A binding site built largely from loops poses a chemical problem. Hydrocarbon side chains, charged groups and exposed backbone lie side by side, and a binder must cover the nonpolar surface while compensating any polar group that it takes out of water. Here such a site lay on a Rieske domain-containing protein from Candidatus Curtissbacteria, and the binder was a nanobody (VHH).

Target sequence: MPRVKVAFFNEIAEGGLKKVEAGGEPIALYKLGGQIYATSNTCTHEGCIIDENHQMHNDVVECTCHGSQFDIKTGAVILPPAIEPLKTYKTEVVGEEIYVEV

Starting nanobody: QLQLVETGGGLVKPGGSLRLSCVVSGFTLSDYAMAWVRQAPGKELEWVSTINQGRGRTYYEDSVRGRFTISTDNAKNTLYLQMSSLKPEDTAVYYCARYRYDEELKLAVFDPWGQGTQVTVSS

Predicted complex (target, then binder):
């Protein structure tokens, strides 16, 4: 279970999203309530790039290509047309650094 | 009893227009995101458009963007799809549907659905 440093905690605004790369995978990091969450950065509907096409609604990310919505903590589909959940990743904040398990 | 009734389908030549209506009863239209989906002969269901009044957003499948417009009249509890510049590939049965989050499945589903209205675009 290797963890990879991907960002500094203060690089991500509260309620915001930042794309990172880990293990060759594009990952979206979210900060909400001082906590860090991580999902795939690729929408499961038609592969739209989430960090470039999104709107945040607290713990929900909306992919604005076609309007699919996902829970950022679980990856669950909140609103279609996506059918499959986003992959999620474990995160850890150590000091000022964010790590993701890939 | 929840009911969605689609009307407005028909036969139209390429380049023509139709407006589909979906009259909703048993729930308040504005409380839910709503969709149009379609099924062409021998094909799987295809999502067409969503209106999310709570978020103030509309979305379209790529092939219909710029040609179709989803809208509502909340006073009449009616969902619409205005279709223009129709093409033969738009031939399908069109359904309106309500989005609902299913707590057991942990995902959104379409529930309920209408019975559909046939749109045929033929030269």
């Amino acid at each position: 279970m290797p963890r990879v440093k991907v960002a500094f905690f203060n690089e991500i605004a509260e309620g915001g999203l930042k794309k990172v790369e880990a293990g060759g995978e594009p990952i979206a990091l979210y900060k909400l309530g001082g906590q860090i969450y991580a999902t795939s950065n690729t929408c499961t509907h038609e592969g739209c790039i989430i960090d470039e096409n999104h709107q945040m609604h607290n713990d929900v990310v909306e992919c604005t290509c076609h309007g699919s919505q996902f829970d950022i903590k679980t990856g669950a589909v909140i609103l279609p047309p996506a059918i499959e959940p986003l992959k999620t990743y474990k995160t850890e904040v150590v000091g000022e650094e964010i790590y993701v398990e890939v | 009893q929840l009911q969605l009734v689609e009307t407005g389908g028909g036969l139209v030549k390429p380049g023509g227009s139709l407006r589909l209506s979906c009259v909703v009863s048993g729930f308040t239209l504005s409380d839910y995101a709503m969709a149009w989906v379609r099924q062409a002969p021998g094909k799987e269901l295809e999502w067409v458009s969503t209106i999310n009044q709570g978020r103030g957003r509309t979305y379209y499948e790529d092939s219909v963007r710029g040609r179709f417009t989803i809208s509502t009249d909340n006073a009449k509890n009616t969902l619409y799809l205005q279709m223009s510049s129709l093409k033969p590939e738009d031939t399908a049965v069109y359904y309106c549907a309500r989005y609902r989050y299913d707590e057991e499945l942990k995902l959104a589903v379409f529930d309920p659905w209408g019975q559909g209205t046939q749109v045929t675009v033929s030269s």

All structures and binding effects described here were predicted by a model, and none was measured experimentally. Each mutant was made from the best design so far, called the reference, and compared with it. Residues are numbered sequentially along each chain, without an antibody numbering scheme. Mutations always refer to the nanobody, and they fell in its binding loops CDR2 and CDR3.

## Mutant 1

R57K+Y99F+Y101V+K106H was predicted to impair binding. It kept a positive charge in CDR2, while in CDR3 it removed a hydroxyl, an aromatic ring and a lysine's charge. Neither the starting design nor the mutant could be placed reliably on the target, so contacts offered no explanation.

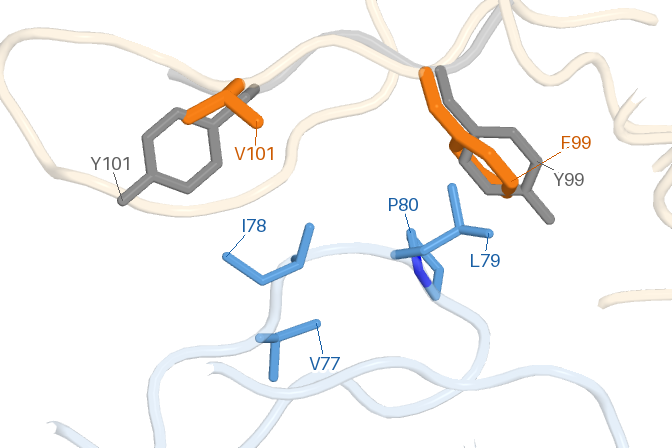
Y99F+Y101V is shown near target V77, I78, L79 and P80, with old side chains in gray, new ones in orange and target residues in blue. Dashes in these pictures mark polar contacts in a single prediction; some don't hold up in repeat predictions, and the text doesn't count them.

## Mutant 2

With Y59L+A108V, the nanobody was less likely to bind, by the model. Leucine replaced a ring and its hydroxyl in CDR2, and valine added branched bulk in CDR3. The binding geometry remained uncertain.

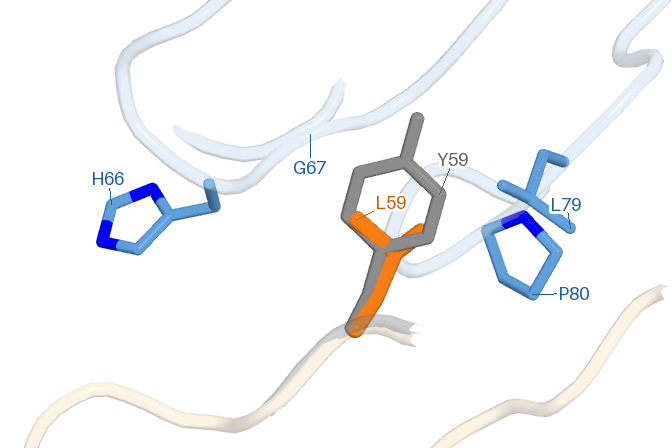
Y59L is shown near target H66, G67, L79 and P80, with the old binder laid onto the new pose.

## Mutant 3

Y101P+L107R was expected to leave binding about the same. Proline restricts the backbone and arginine adds a long, charged side chain, but together these CDR3 changes produced no dependable pose. The starting design remained the reference.

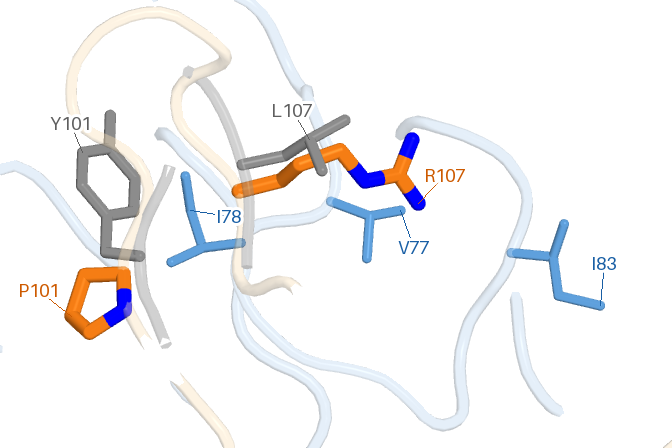
Y101P+L107R is shown near target V77, I78 and I83, with the old binder laid onto the new pose.

## Mutant 4

The combination R55Y+R57Y+Y59I+Y99F was expected to hurt binding. It traded two positive charges in CDR2 for aromatic rings and made positions 59 and 99 less polar. The extra nonpolar surface did not settle the nanobody on the target.

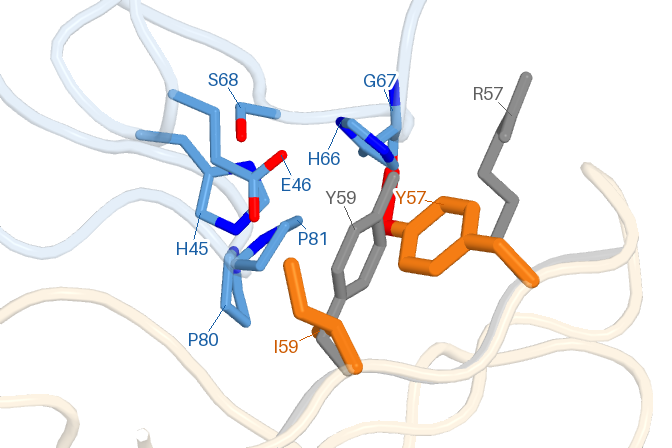
R57Y+Y59I is shown near target H45, H66, G67 and P80, with the old binder laid onto the new pose.

## Mutant 5

R55I+L107R made binding less likely, by the model. In effect it moved a positive charge from CDR2 to CDR3, leaving the net charge unchanged. There was again no trustworthy interface to interpret.

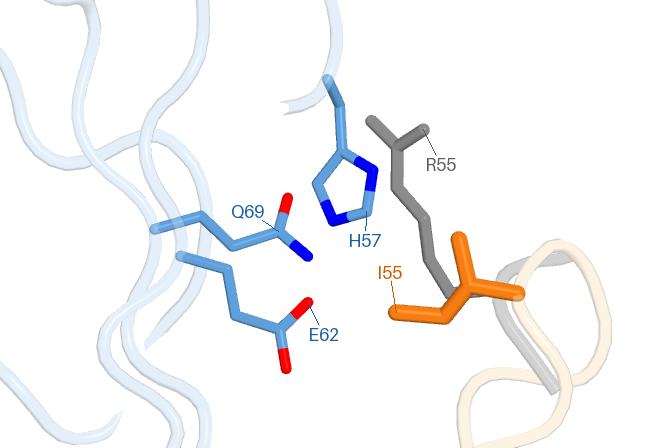
R55I is shown near target H57, E62 and Q69.

## Mutant 6

Impaired binding was predicted for N52R+R55I+E103P+K106P. An arginine shifted within CDR2, and prolines replaced two charged CDR3 residues. Proline lacks a backbone NH and limits loop shape, but without a reliable pose it was unclear whether that mattered.

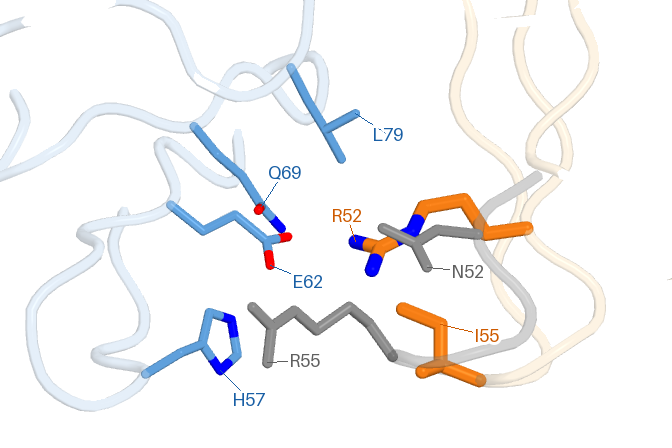
N52R+R55I is shown near target H57, E62, Q69 and L79.

## Mutant 7

N52D+R57H+Y99L+K106L was predicted to impair binding. The loops became more negative overall, and CDR3 gained two leucines. The placement was still too uncertain to reveal a cause.

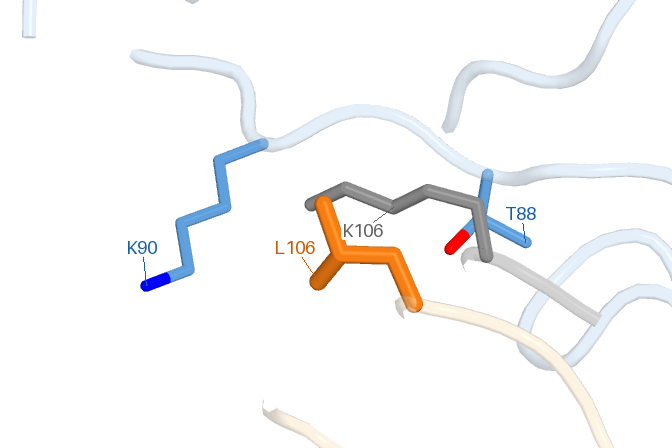
K106L is shown near target T88 and K90, with the old binder laid onto the new pose.

## Mutant 8

The nanobody carrying Y59D+Y99R+Y101P+F110V was less likely to bind, by the model. It gave up four aromatic side chains, which often supply broad packing surfaces, though no dependable contacts were available to test that explanation. The reference was still the starting design.

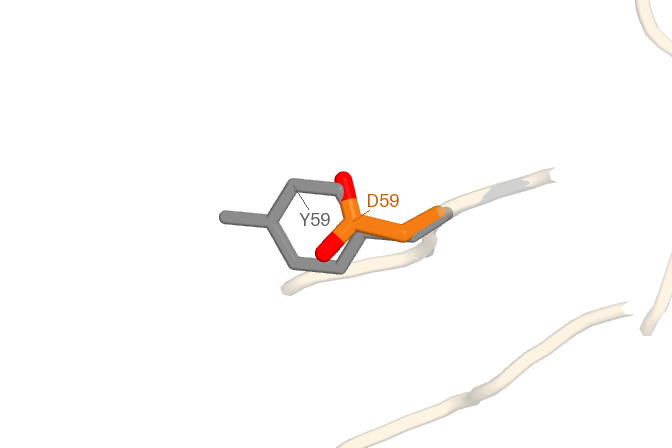
Y59D is shown with the old binder laid onto the new pose and no target residue close enough to draw.

## Mutant 9

N52S+Y99F+Y101P+L107R was predicted to improve binding greatly, and all four mutations passed into the new reference. Where the start had lacked a credible pose, an interface now emerged. Binder F99 lay against target V77, I78, L79 and P80, a hydrocarbon stretch well suited to a phenyl ring. Binder S52 also met target L79, while binder P101 only grazed target V77. Binder R107 rested against target I83 and E84 and formed a salt bridge with the latter, illustrating how arginine offers both a nonpolar stem and a charged tip.

No single mutation could take the credit. Y101P+L107R had made little difference alone, Y99F had appeared in two unfavorable combinations, and N52S was new. The gain apparently required N52S, Y99F or both, possibly in cooperation with the other pair.

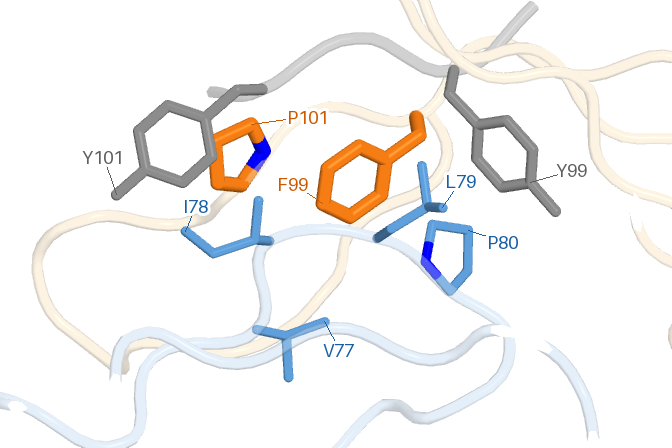
Y99F+Y101P is shown near target V77, I78, L79 and P80.

## Mutant 10

R57L+R107H was expected to hurt binding and was not kept. Binder R57 had donated a hydrogen bond to target Q55, whereas leucine found no lasting partner. Binder H107 hydrogen-bonded to target E84 and touched P85, but the salt bridge and the packing against target I83 were gone. Elsewhere, binder T50 gained contact with target P80.

Histidine is shorter than arginine and mostly uncharged at neutral pH, so it was plausibly a poorer partner for glutamate. Its effect could not be separated from that of R57L.

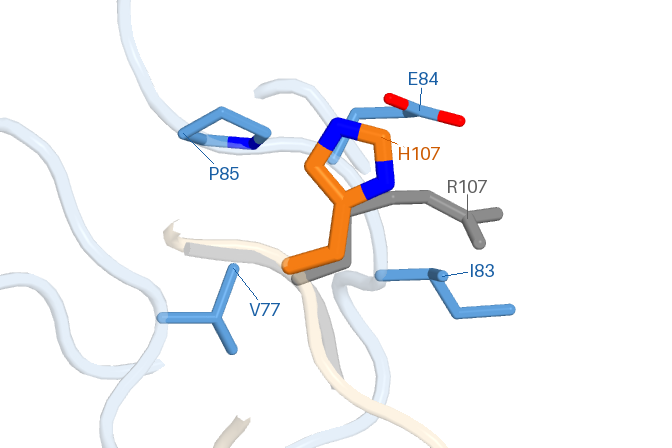
R107H is shown near target V77, I83, E84 and P85.

## Mutant 11

By the model, S52Y+R55I+F99Y+K106G made the nanobody far less likely to bind. Binder Y99 gained hydrogen bonds to the backbone of target V77 and I78, though it no longer packed against V77. Binder G106 kept its backbone hydrogen bond with target V77 but lost the lysine's packing against target A76 and P85.

In CDR2, Y52 still met target L79, and I55 brushed target Q69 and L79 where arginine had made no stable contact. However, binder T50 and Y59 lost their packing against target L79, and Y59 also stopped packing against target E62. The bulky Y52 may have displaced its neighbors. Whatever the cause, the added hydrogen bonds did not make up for the other changes.

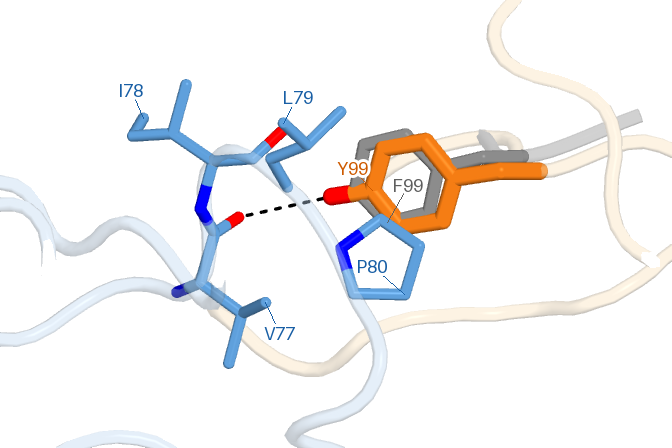
F99Y is shown near target V77, I78, L79 and P80.

## Mutant 12

T50L+Y59E+R107I+A108I was predicted to impair binding severely, and the pose became unreliable. In the reference, binder T50 touched target L79, and binder Y59 hydrogen-bonded to target E62 while lying against E62, H66, G67 and L79. Binder A108 fitted against target V77 and I83, pairing its backbone with that of I83.

In that geometry, glutamate at 59 would face another negative charge, isoleucine at 107 could form no salt bridge, and larger residues at 50 and 108 might crowd the interface. Any of these could have contributed.

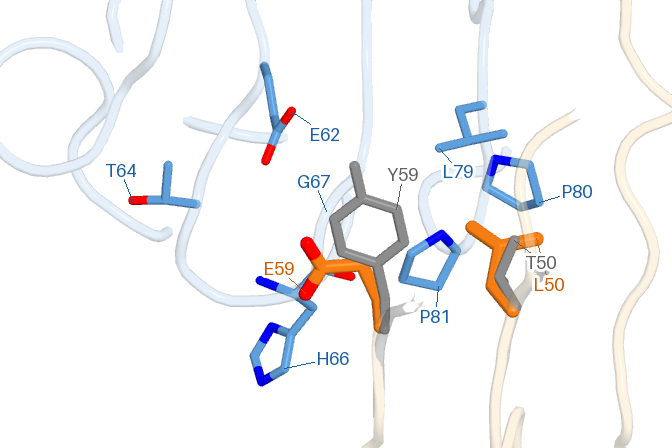
T50L+Y59E is shown near target E62, H66, G67, L79 and P80, with the mutant laid onto the earlier design's pose.

## Mutant 13

F99Y+R107I+A108M+F110L was expected to hurt binding badly. Every altered residue had touched the target in the reference, including binder F110, which covered target P80 and I83. The mutant had no dependable pose, so the possible causes were only inferences: a hydroxyl beside a nonpolar patch, a missing salt bridge, a long methionine in an alanine's space, and a lost ring.

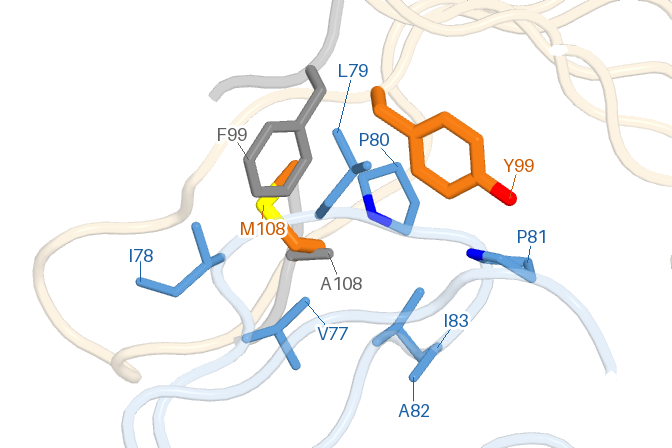
F99Y+A108M is shown near the target stretch from V77 to I83.

## Mutant 14

R57Q+L105S was expected to help binding, and this mutant became the reference. Binder Q57 gave up arginine's hydrogen bond to target Q55 and made no persistent contact. Binder S105, like the leucine before it, only skimmed target P85.

The contacts did not explain the gain, although neutral polar residues may have suited these peripheral positions. The bond to target Q55 was apparently dispensable, which cast more suspicion on R107H in mutant 10 without isolating it.

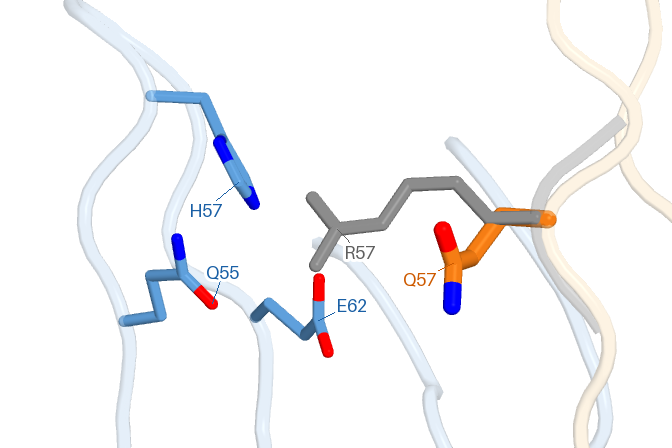
R57Q is shown near target Q55, H57 and E62.

## Mutant 15

S52N+Q53T+P101Y+K106G left the nanobody far less likely to bind than the new reference, by the model. Binder N52 still touched target L79, and position 53 had no steady contact before or after. Binder Y101 lay against target A76 in place of proline's glancing contact with target V77.

The clearest loss was at binder position 106. Lysine had rested against target T74, A76 and P85, whereas glycine kept only the backbone hydrogen bond with target V77. The neighboring binder R107 also lost its packing against target I83. Glycine may have both removed useful surface and loosened the loop, though the reversions at 52 and 101 could have shared the blame.

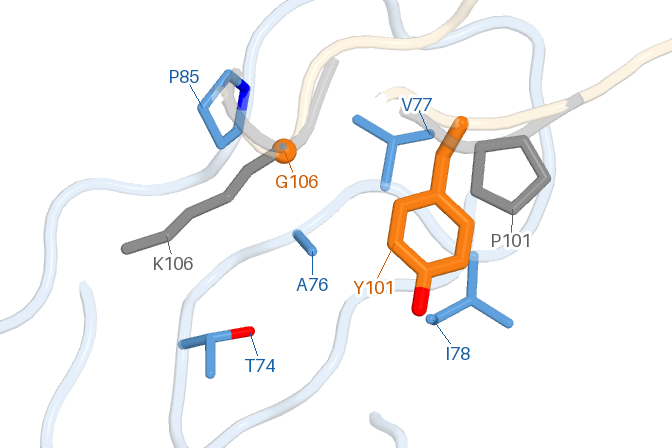
P101Y+K106G is shown near target T74, A76, V77, I78 and P85.

## Mutant 16

Strongly impaired binding was predicted for Q53S+R100Y+P101Y+K106G. Binder positions 53 and 100 made no lasting target contact in either form, and binder Y101 again met target A76. This time binder G106 lost the backbone hydrogen bond as well, retaining only a light touch on target P85. Framework residue D62 gained packing against target H66.

Every mutant containing K106G had fared much worse than its reference. That pattern suggested a real role for the lysine, although it was never changed alone.

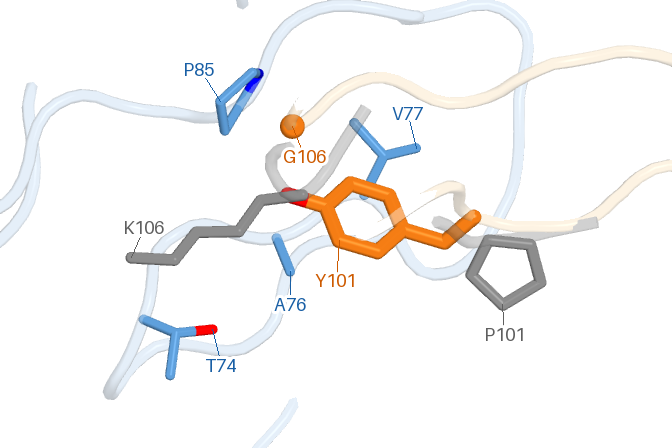
P101Y+K106G is shown near target T74, A76, V77 and P85.

## Mutant 17

Y59F+F99L+R107Y+A108K was expected to hurt binding greatly, and the model could no longer place the nanobody with confidence. Judged from the reference, F59 lacked the hydroxyl for bonding to target E62, and L99 offered no ring to the target's V77 to P80 stretch. Binder Y107 had no charge to pair with target E84, while K108 brought a long, charged chain beside target V77 and I83. Their individual costs remained unknown.

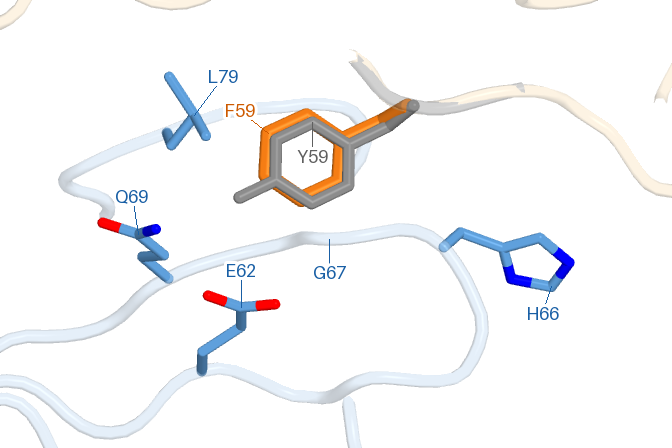
Y59F is shown near target E62, H66, G67, Q69 and L79, with the mutant laid onto the earlier design's pose.

## The final design and the target's preferences

The best design was mutant 14, which carried N52S+R57Q+Y99F+Y101P+L105S+L107R relative to the start. By the model it was far more likely to bind than the starting nanobody, and its interface was predicted with moderate confidence.

Final sequence: QLQLVETGGGLVKPGGSLRLSCVVSGFTLSDYAMAWVRQAPGKELEWVSTISQGRGQTYYEDSVRGRFTISTDNAKNTLYLQMSSLKPEDTAVYYCARFRPDEESKRAVFDPWGQGTQVTVSS

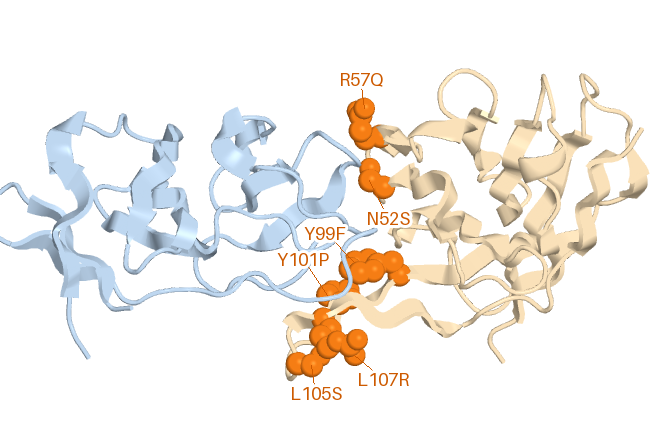
The whole final complex is shown with the target in pale blue, the binder in pale orange and the side chains that differ from the start as orange spheres.

The predictions favored a binder that covered the largely nonpolar target loop from V77 to I83 and paired with its backbone. In CDR3, this meant phenylalanines at 99 and 110, a long lysine at 106 for packing, arginine at 107 opposite target E84, and a small alanine at 108. The backbones of binder K106 and A108 hydrogen-bonded to those of target V77 and I83, respectively.

In CDR2, the favored residues were the compact T50 and S52 beside target L79, and Y59, which offered both a ring and a hydrogen bond to target E62. The unmutated framework also took part: binder W47 lay against target H45, H66 and P81, binder D62 hydrogen-bonded to target H66, and binder R65 to the backbone of target C65. At the margins, the binder accommodated Q57, P101 and S105.

Because mutations always came in groups, these preferences remained inferences. The predictions favored avoiding glycine at 106, added bulk at 50, 52 or 108, loss of the positive charge at 107, and replacement of the aromatic residues Y59, F99 and F110.